Fitting a nanobody to a Eubacteriales RNA-binding protein

How can a binder cover exposed hydrophobic side chains while satisfying the polar groups among them? This site on an RNA-binding protein from Eubacteriales poses that problem: its strands and loops mix leucine, isoleucine and valine with tyrosine, serine and charged residues.

Target sequence: MIETMIDAKFKSLLGREYAHLRVPSLLYARVTRISGNEHDLQILDESKVADVRFPRISNVRSNSIFALGDIVVIGLLYGKLSRAYIIEKVT

Starting nanobody: QVQLQESGGGLVQAGGSLRLSCAASGRGFVVITMAWFRQTPGKEREFVAAINLIVGETLYADSVKGRLTISRGNAKNTVSLQMNVLKPDDTAVYYCAAVVLERLKLYLYWGQGTQVTVSS

Predicted starting complex, target first:
Amino acid sequence: MIETMIDAKFKSLLGREYAHLRVPSLLYARVTRISGNEHDLQILDESKVADVRFPRISNVRSNSIFALGDIVVIGLLYGKLSRAYIIEKVT
Amino acid sequence: QVQLQESGGGLVQAGGSLRLSCAASGRGFVVITMAWFRQTPGKEREFVAAINLIVGETLYADSVKGRLTISRGNAKNTVSLQMNVLKPDDTAVYYCAAVVLERLKLYLYWGQGTQVTVSS
Repeated sequence: MIETMIDAKFKSLLGREYAHLRVPSLLYARVTRISGNEHDLQILDESKVADVRFPRISNVRSNSIFALGDIVVIGLLYGKLSRAYIIEKVT
Repeated sequence: QVQLQESGGGLVQAGGSLRLSCAASGRGFVVITMAWFRQTPGKEREFVAAINLIVGETLYADSVKGRLTISRGNAKNTVSLQMNVLKPDDTAVYYCAAVVLERLKLYLYWGQGTQVTVSS
């Protein structure tokens, strides 16, 4: 099973030449559940409508304070949904 | 520990330009993503732009598309925000944020902010 990682040293090249083959690394999402500092997220498109291409993301930690329904900017470390991180609320 | 320092803010006439910079300093980290947010007194802080420094992908708020450009800066762990055709509504404190990988964990750091004032 080799699907977990593209070697970090090749990731920059893939980002430049093969961007169309990659999941976007920066996205909008809506906070759909909060448990302590963990959040469930629904990925949104650039028009901030739910993006059906993606499953929901669970248990994303953040020390920032959010409310249900908040729209946040998130990133995907190495393009992996399991490595999502929240930056902050859009507004 | 990671420290963020913004620079380049100031007073500018409407229609003018400014270039903001943010530098991440410290030891033992890899900067994954840097972003700009801005805040006007009495209003909520709002997202401006973000760049993933690993792959070069960007995301912009609708309100700034076409006028503001986030890019890698000249120095390591630095980003710039080129701000063109500035409007009085762009007046705000601009904050840099960085997501870093440190000891296999992701951390979010904020700068102290730099004031941008656009006069009519």

Numbering runs sequentially along each chain, without an antibody scheme, and replacements are always in the binder. All structures and binding changes here come from computation on predicted interfaces, not from measurement.

What does I51P/N52A in CDR2 do to the starting design?

Result: It is predicted to bind far worse. Binder N52 hydrogen-bonds to target S25 and lies against S25 and L26, while binder I51 grazes L26. The variant sits differently, with the P51 backbone bonding to target R22 and A52 just reaching it. Losing the amide or constraining the backbone could each be responsible.

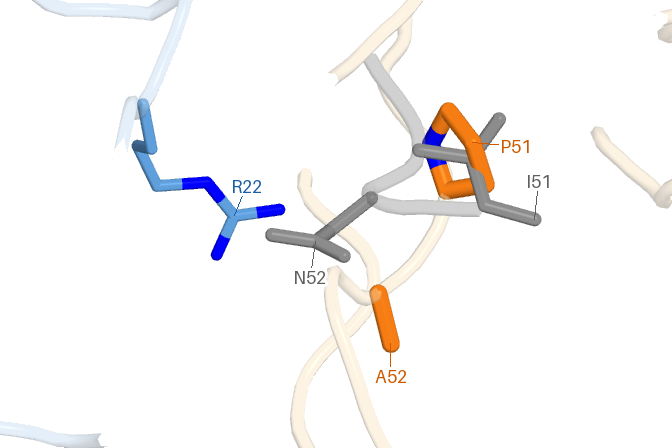
I51P/N52A near target R22, with the old binder laid onto the new pose, old side chains gray, new ones orange and target residues blue. Here and below, any dashes link polar atoms that lie close in one sampled model; some don't hold up in repeat predictions, and the text doesn't count them.

How does the starting design respond to I32V/E57D?

Result: It is predicted to bind better, making this the best design so far. In CDR1, V32 keeps isoleucine's contact with target L77 and adds Y85. In CDR2, D57 preserves the hydrogen bonds to the side chain and backbone of target S25 and now also rests against it. Binder I54 loses target K11. The shorter side chains may fit more snugly, though their contributions cannot be separated.

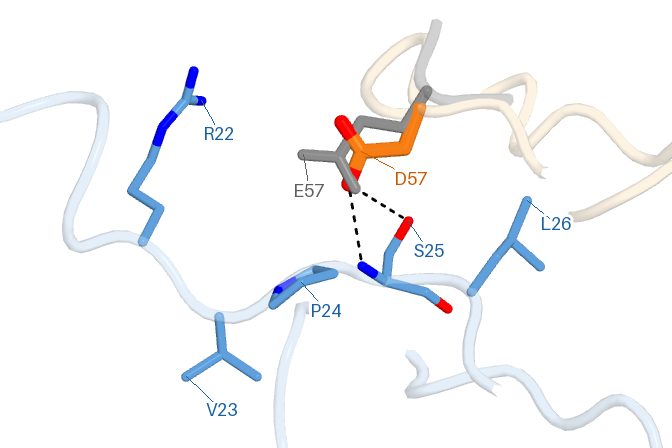
E57D beside target P24, S25 and L26.

With I32V/E57D carried forward, what does T33I/V99F do?

Result: A far weaker binder is expected. T33 in CDR1 and V99 in CDR3 both lean on target Y85, with T33 also hydrogen-bonding to it. The variant has no reliable placement, but isoleucine lacks the hydroxyl and phenylalanine may crowd the tyrosine.

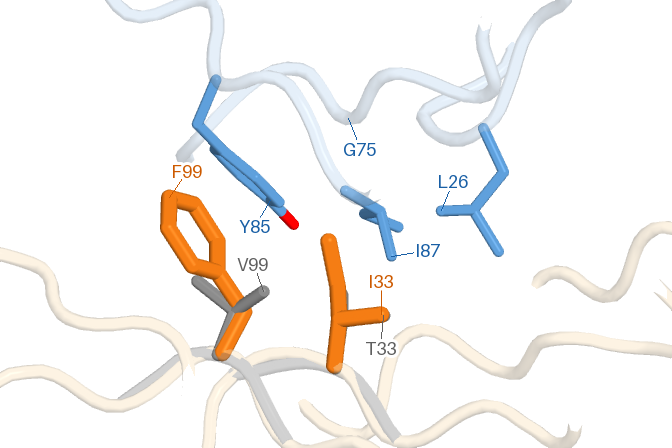
T33I/V99F on the earlier pose, near target Y85 and I87.

What about I51F/L59Y in CDR2?

Result: This pair is predicted to bind far worse. Binder L59 lies across target L26, L27 and Y28, while binder I51 only skims L26. The new contacts are uncertain, though rigid rings may fit this strand poorly.

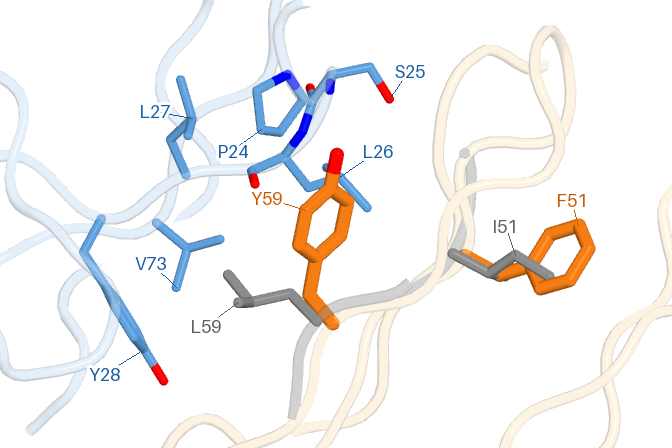
I51F/L59Y on the earlier pose, along target L26 to Y28.

How does T33K/N52Q/L106V fare?

Result: Predicted binding is far worse, with no dependable pose. Beforehand, binder T33 bonds to target Y85, binder N52 bonds to target S25, and L106 in CDR3 covers target L77 and Y85. Burying a lysine charge near this hydrophobic patch is one possible cost.

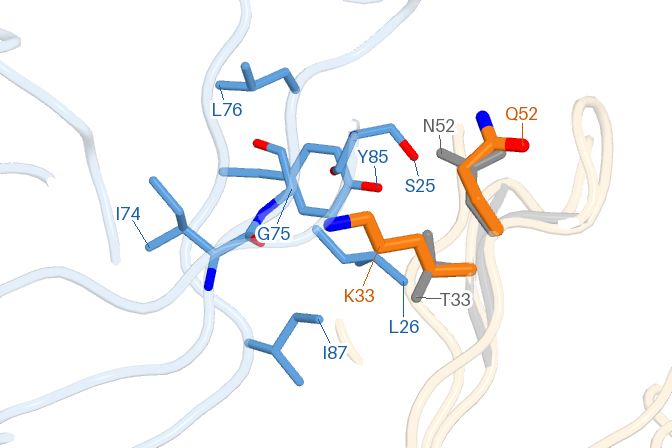
T33K/N52Q on the earlier pose, near target S25 and Y85.

What follows from N52S/V55Q/L108V?

Result: The variant is expected to be a stronger binder and becomes the best design so far. In CDR2, V55 hardly reaches target S25, whereas Q55 settles against S25 and Y78. Binder S52 gives up asparagine's hydrogen bond and only brushes target S25 and L26. In CDR3, V108 withdraws to a light touch on target I86 and I87, while binder V99 gains contact with I87. Glutamine's reach and polar tip may suit its hydroxyl-bearing neighbours, but the gain belongs to the whole set.

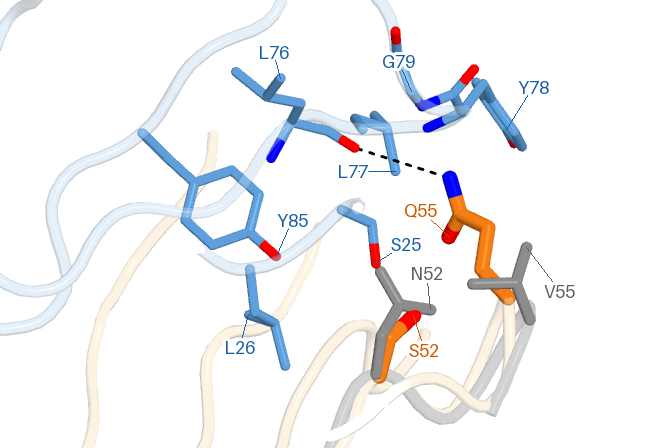
N52S/V55Q near target S25, L26 and Y78.

Building on that design, what does T33I/S52N/D57E do?

Result: It is predicted to bind far worse and cannot be placed with confidence. Binder positions 52 and 57, beside target S25, revert to residues that the starting interface accommodates. Suspicion therefore falls on T33I, which removes the hydroxyl that bonds to target Y85, although the trial does not isolate it.

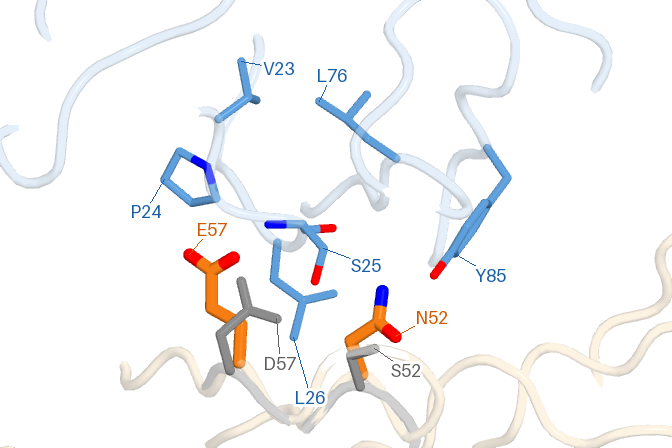
S52N/D57E on the earlier pose, near target S25 and L26.

Where does I54V/T58N in CDR2 lead?

Result: Predicted binding is about the same, and neither replacement is kept. Binder V54 meets target Y78 as isoleucine does, and binder N58, like threonine, only grazes target L26. The similar contacts fit the similar outcome.

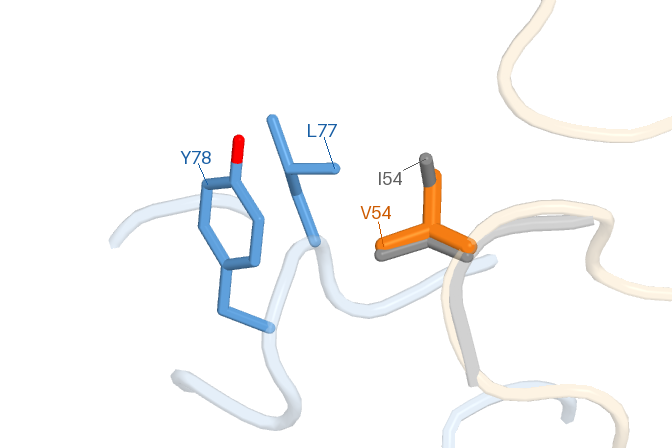
I54V beside target L77 and Y78.

What happens with A50I/Q55I/V99I?

Result: This is expected to be a far weaker binder. Binder A50 sits at the edge of target L26, binder Q55 against target S25 and Y78, and binder V99 against target Y85 and I87. No trustworthy pose emerges, so crowding by the branched isoleucines is only an inference.

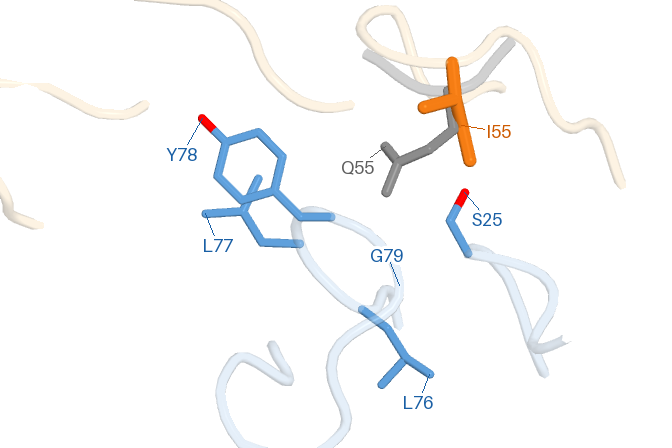
Q55I on the earlier pose, near target S25 and Y78.

How does T33Y/I51Y/Q55L compare with the best design so far?

Result: It is predicted to bind far worse. Large rings replace binder T33, bonded to target Y85, and binder I51, near target L26, while leucine removes the amide beside target S25 and Y78. The rings may lack room, but the new arrangement is unresolved.

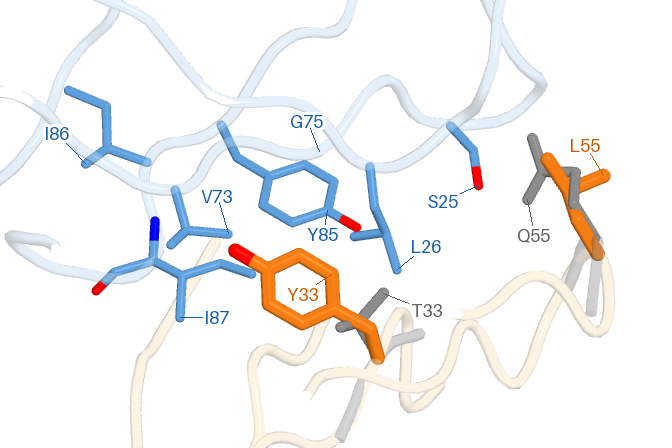
T33Y/Q55L on the earlier pose, near target S25 and Y85.

What is the effect of T33L/V99Y?

Result: The prediction is a far weaker binder, with no reliable contacts to inspect. Both binder positions meet target Y85, and both grow. Leucine cannot supply threonine's hydrogen bond, and tyrosine may overfill valine's place against target Y85 and I87.

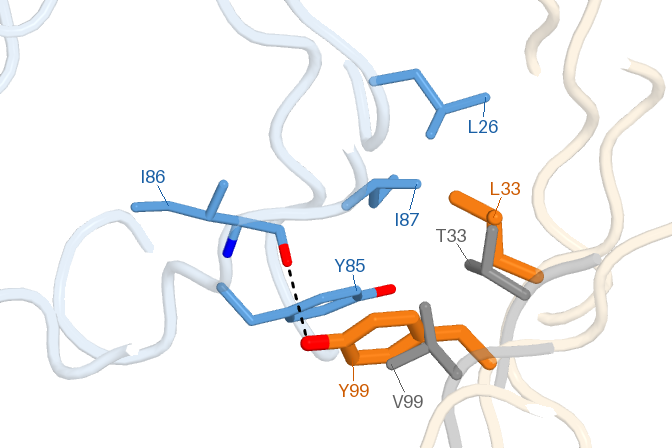
T33L/V99Y near target Y85 and I87.

What comes of I51V/L59N/V108A?

Result: The design is predicted to bind far worse, and its position is uncertain. Binder I51 and V108 have only marginal target contacts, whereas L59 spans target L26 to Y28. Polar asparagine may cover that surface poorly, and the other replacements could weaken the nanobody's own packing.

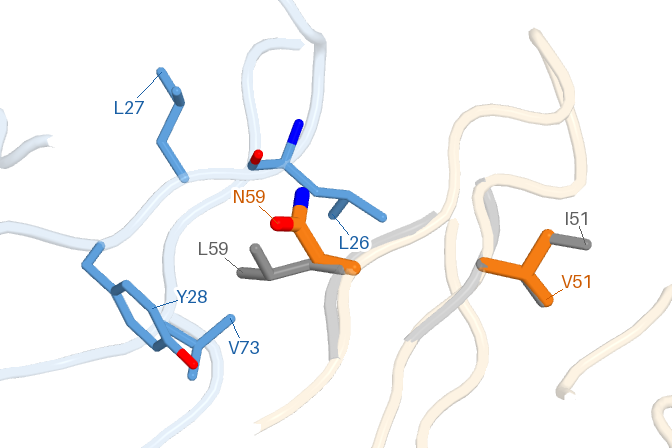
I51V/L59N on the earlier pose, along target L26 to Y28.

How does D57H/V99L turn out?

Result: Far weaker binding is expected. Histidine removes the binder carboxylate that accepts hydrogen bonds from target S25, and leucine lengthens the side chain facing target Y85 and I87. Without a dependable pose, either remains a plausible cause.

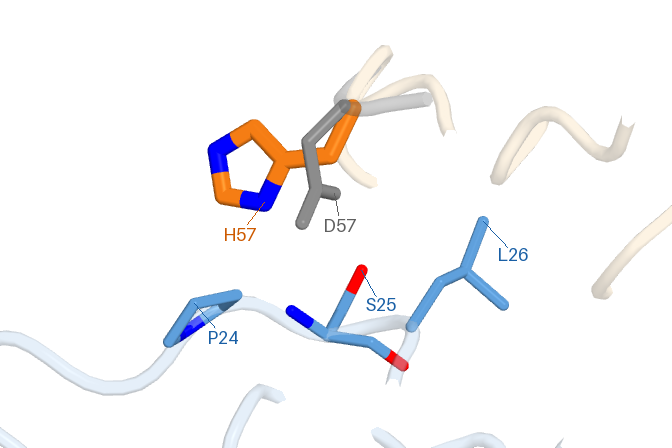
D57H on the earlier pose, beside target P24, S25 and L26.

What does I51L/Q55S/V99Y change?

Result: The variant is predicted to bind far worse. Binder L51 skims target L26 as before. Binder S55 trades glutamine's packing against target S25 and Y78 for a hydrogen bond to S25. Binder Y99 keeps target Y85 but loses I87, and binder L59 gains target V73. The lost packing may outweigh these additions.

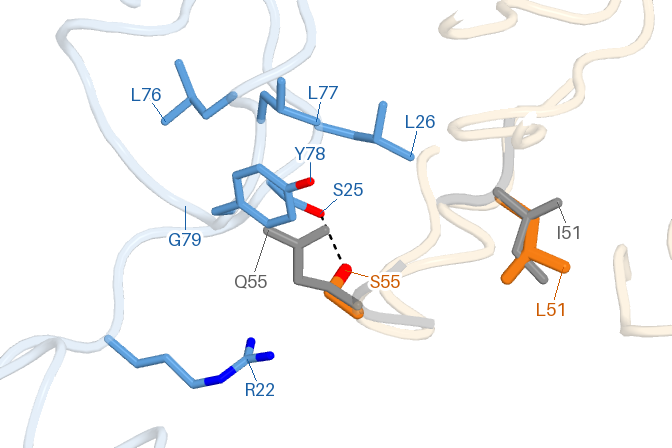
I51L/Q55S near target S25, L26 and Y78.

And T33S/T58L/L59F?

Result: A far weaker binder is predicted, with no settled placement. Serine keeps a hydroxyl that could bond to target Y85 but drops threonine's methyl group. Binder T58 only brushes target L26, and phenylalanine reshapes binder position 59 over target L26 to Y28. The contacts do not reveal which change matters.

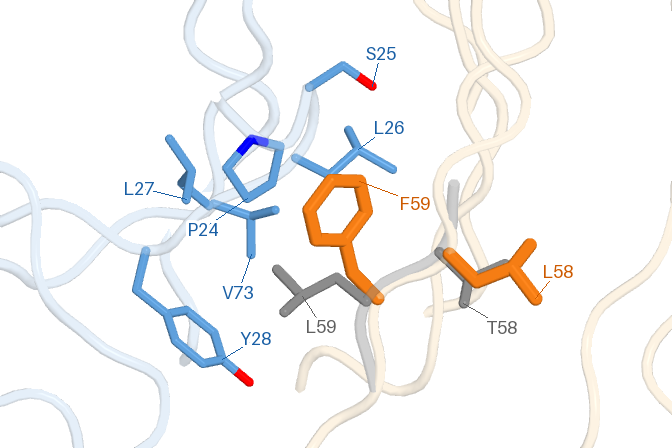
T58L/L59F on the earlier pose, along target L26 to Y28.

How does the binder take A50F/L59Y/V108Y?

Result: It is expected to bind far more weakly. Rings replace binder A50 and L59, near target L26, and binder V108, near target I86 and I87. The new pose is unreliable, but the light contacts at 50 and 108 may not mean there is room to spare.

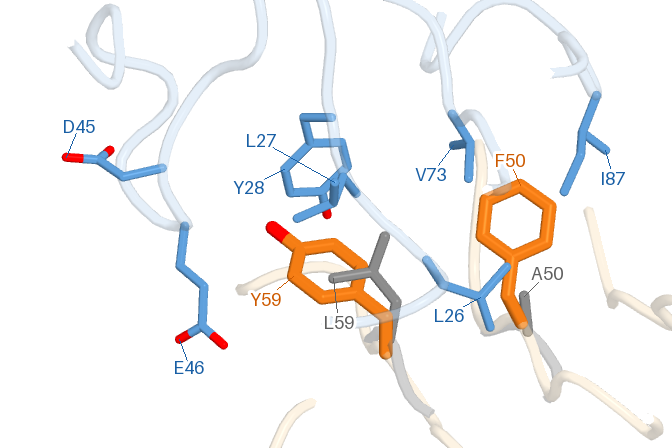
A50F/L59Y on the earlier pose, near target L26, Y28 and V73.

What does I54R/D57S bring?

Result: The pair is predicted to bind far worse, and its contacts are unresolved. Arginine introduces charge where binder I54 rests on target Y78, while serine may be unable to reproduce aspartate's hydrogen bonds to target S25.

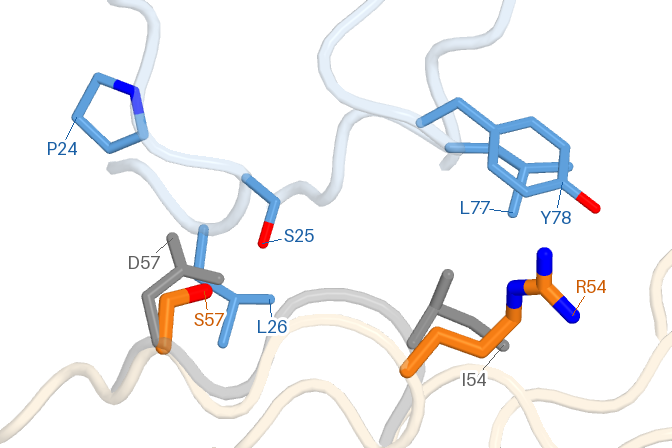
I54R/D57S on the earlier pose, near target S25 and Y78.

The best design overall carries I32V/N52S/V55Q/E57D/L108V. It is predicted to bind far better than the start, through a confidently modelled interface.

Final sequence: QVQLQESGGGLVQAGGSLRLSCAASGRGFVVVTMAWFRQTPGKEREFVAAISLIQGDTLYADSVKGRLTISRGNAKNTVSLQMNVLKPDDTAVYYCAAVVLERLKLYVYWGQGTQVTVSS

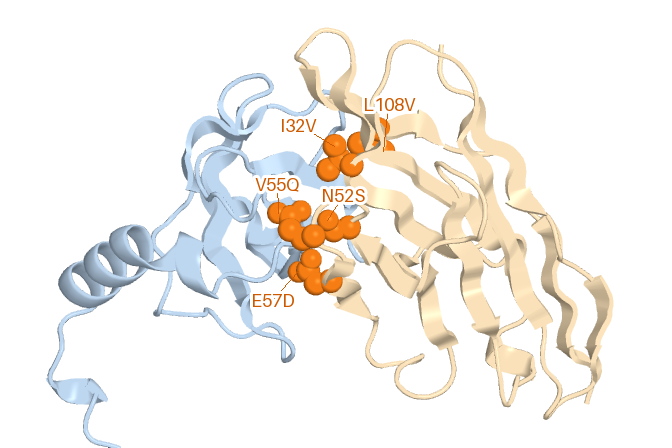
The final complex, with the target pale blue, the binder pale orange and side chains that differ from the start as orange spheres.

What does this target want from a binder? The predictions favor compact side chains around target L77, Y85 and I87: binder V32, V99 and L106 for hydrophobic packing, and T33 for a hydrogen bond. In CDR2 they favor a short carboxylate at 57 for target S25, glutamine at 55 for target S25 and Y78, isoleucine or valine at 54 for target Y78, and leucine at 59 along target L26 to Y28.

The unchanged framework carries the rest of the modelled interface. Binder F37, F47 and W110 supply aromatic packing, and binder F47 and Y60 make backbone hydrogen bonds to target V90 and Y28, respectively. Binder R45 and K65 form salt bridges with target E88 and E46.

The predictions disfavor designs that enlarge binder A50 or V99, replace T33, I51 or L59, or remove the acid at 57. Because every trial combines replacements, these are patterns across variants, with no single residue's effect established.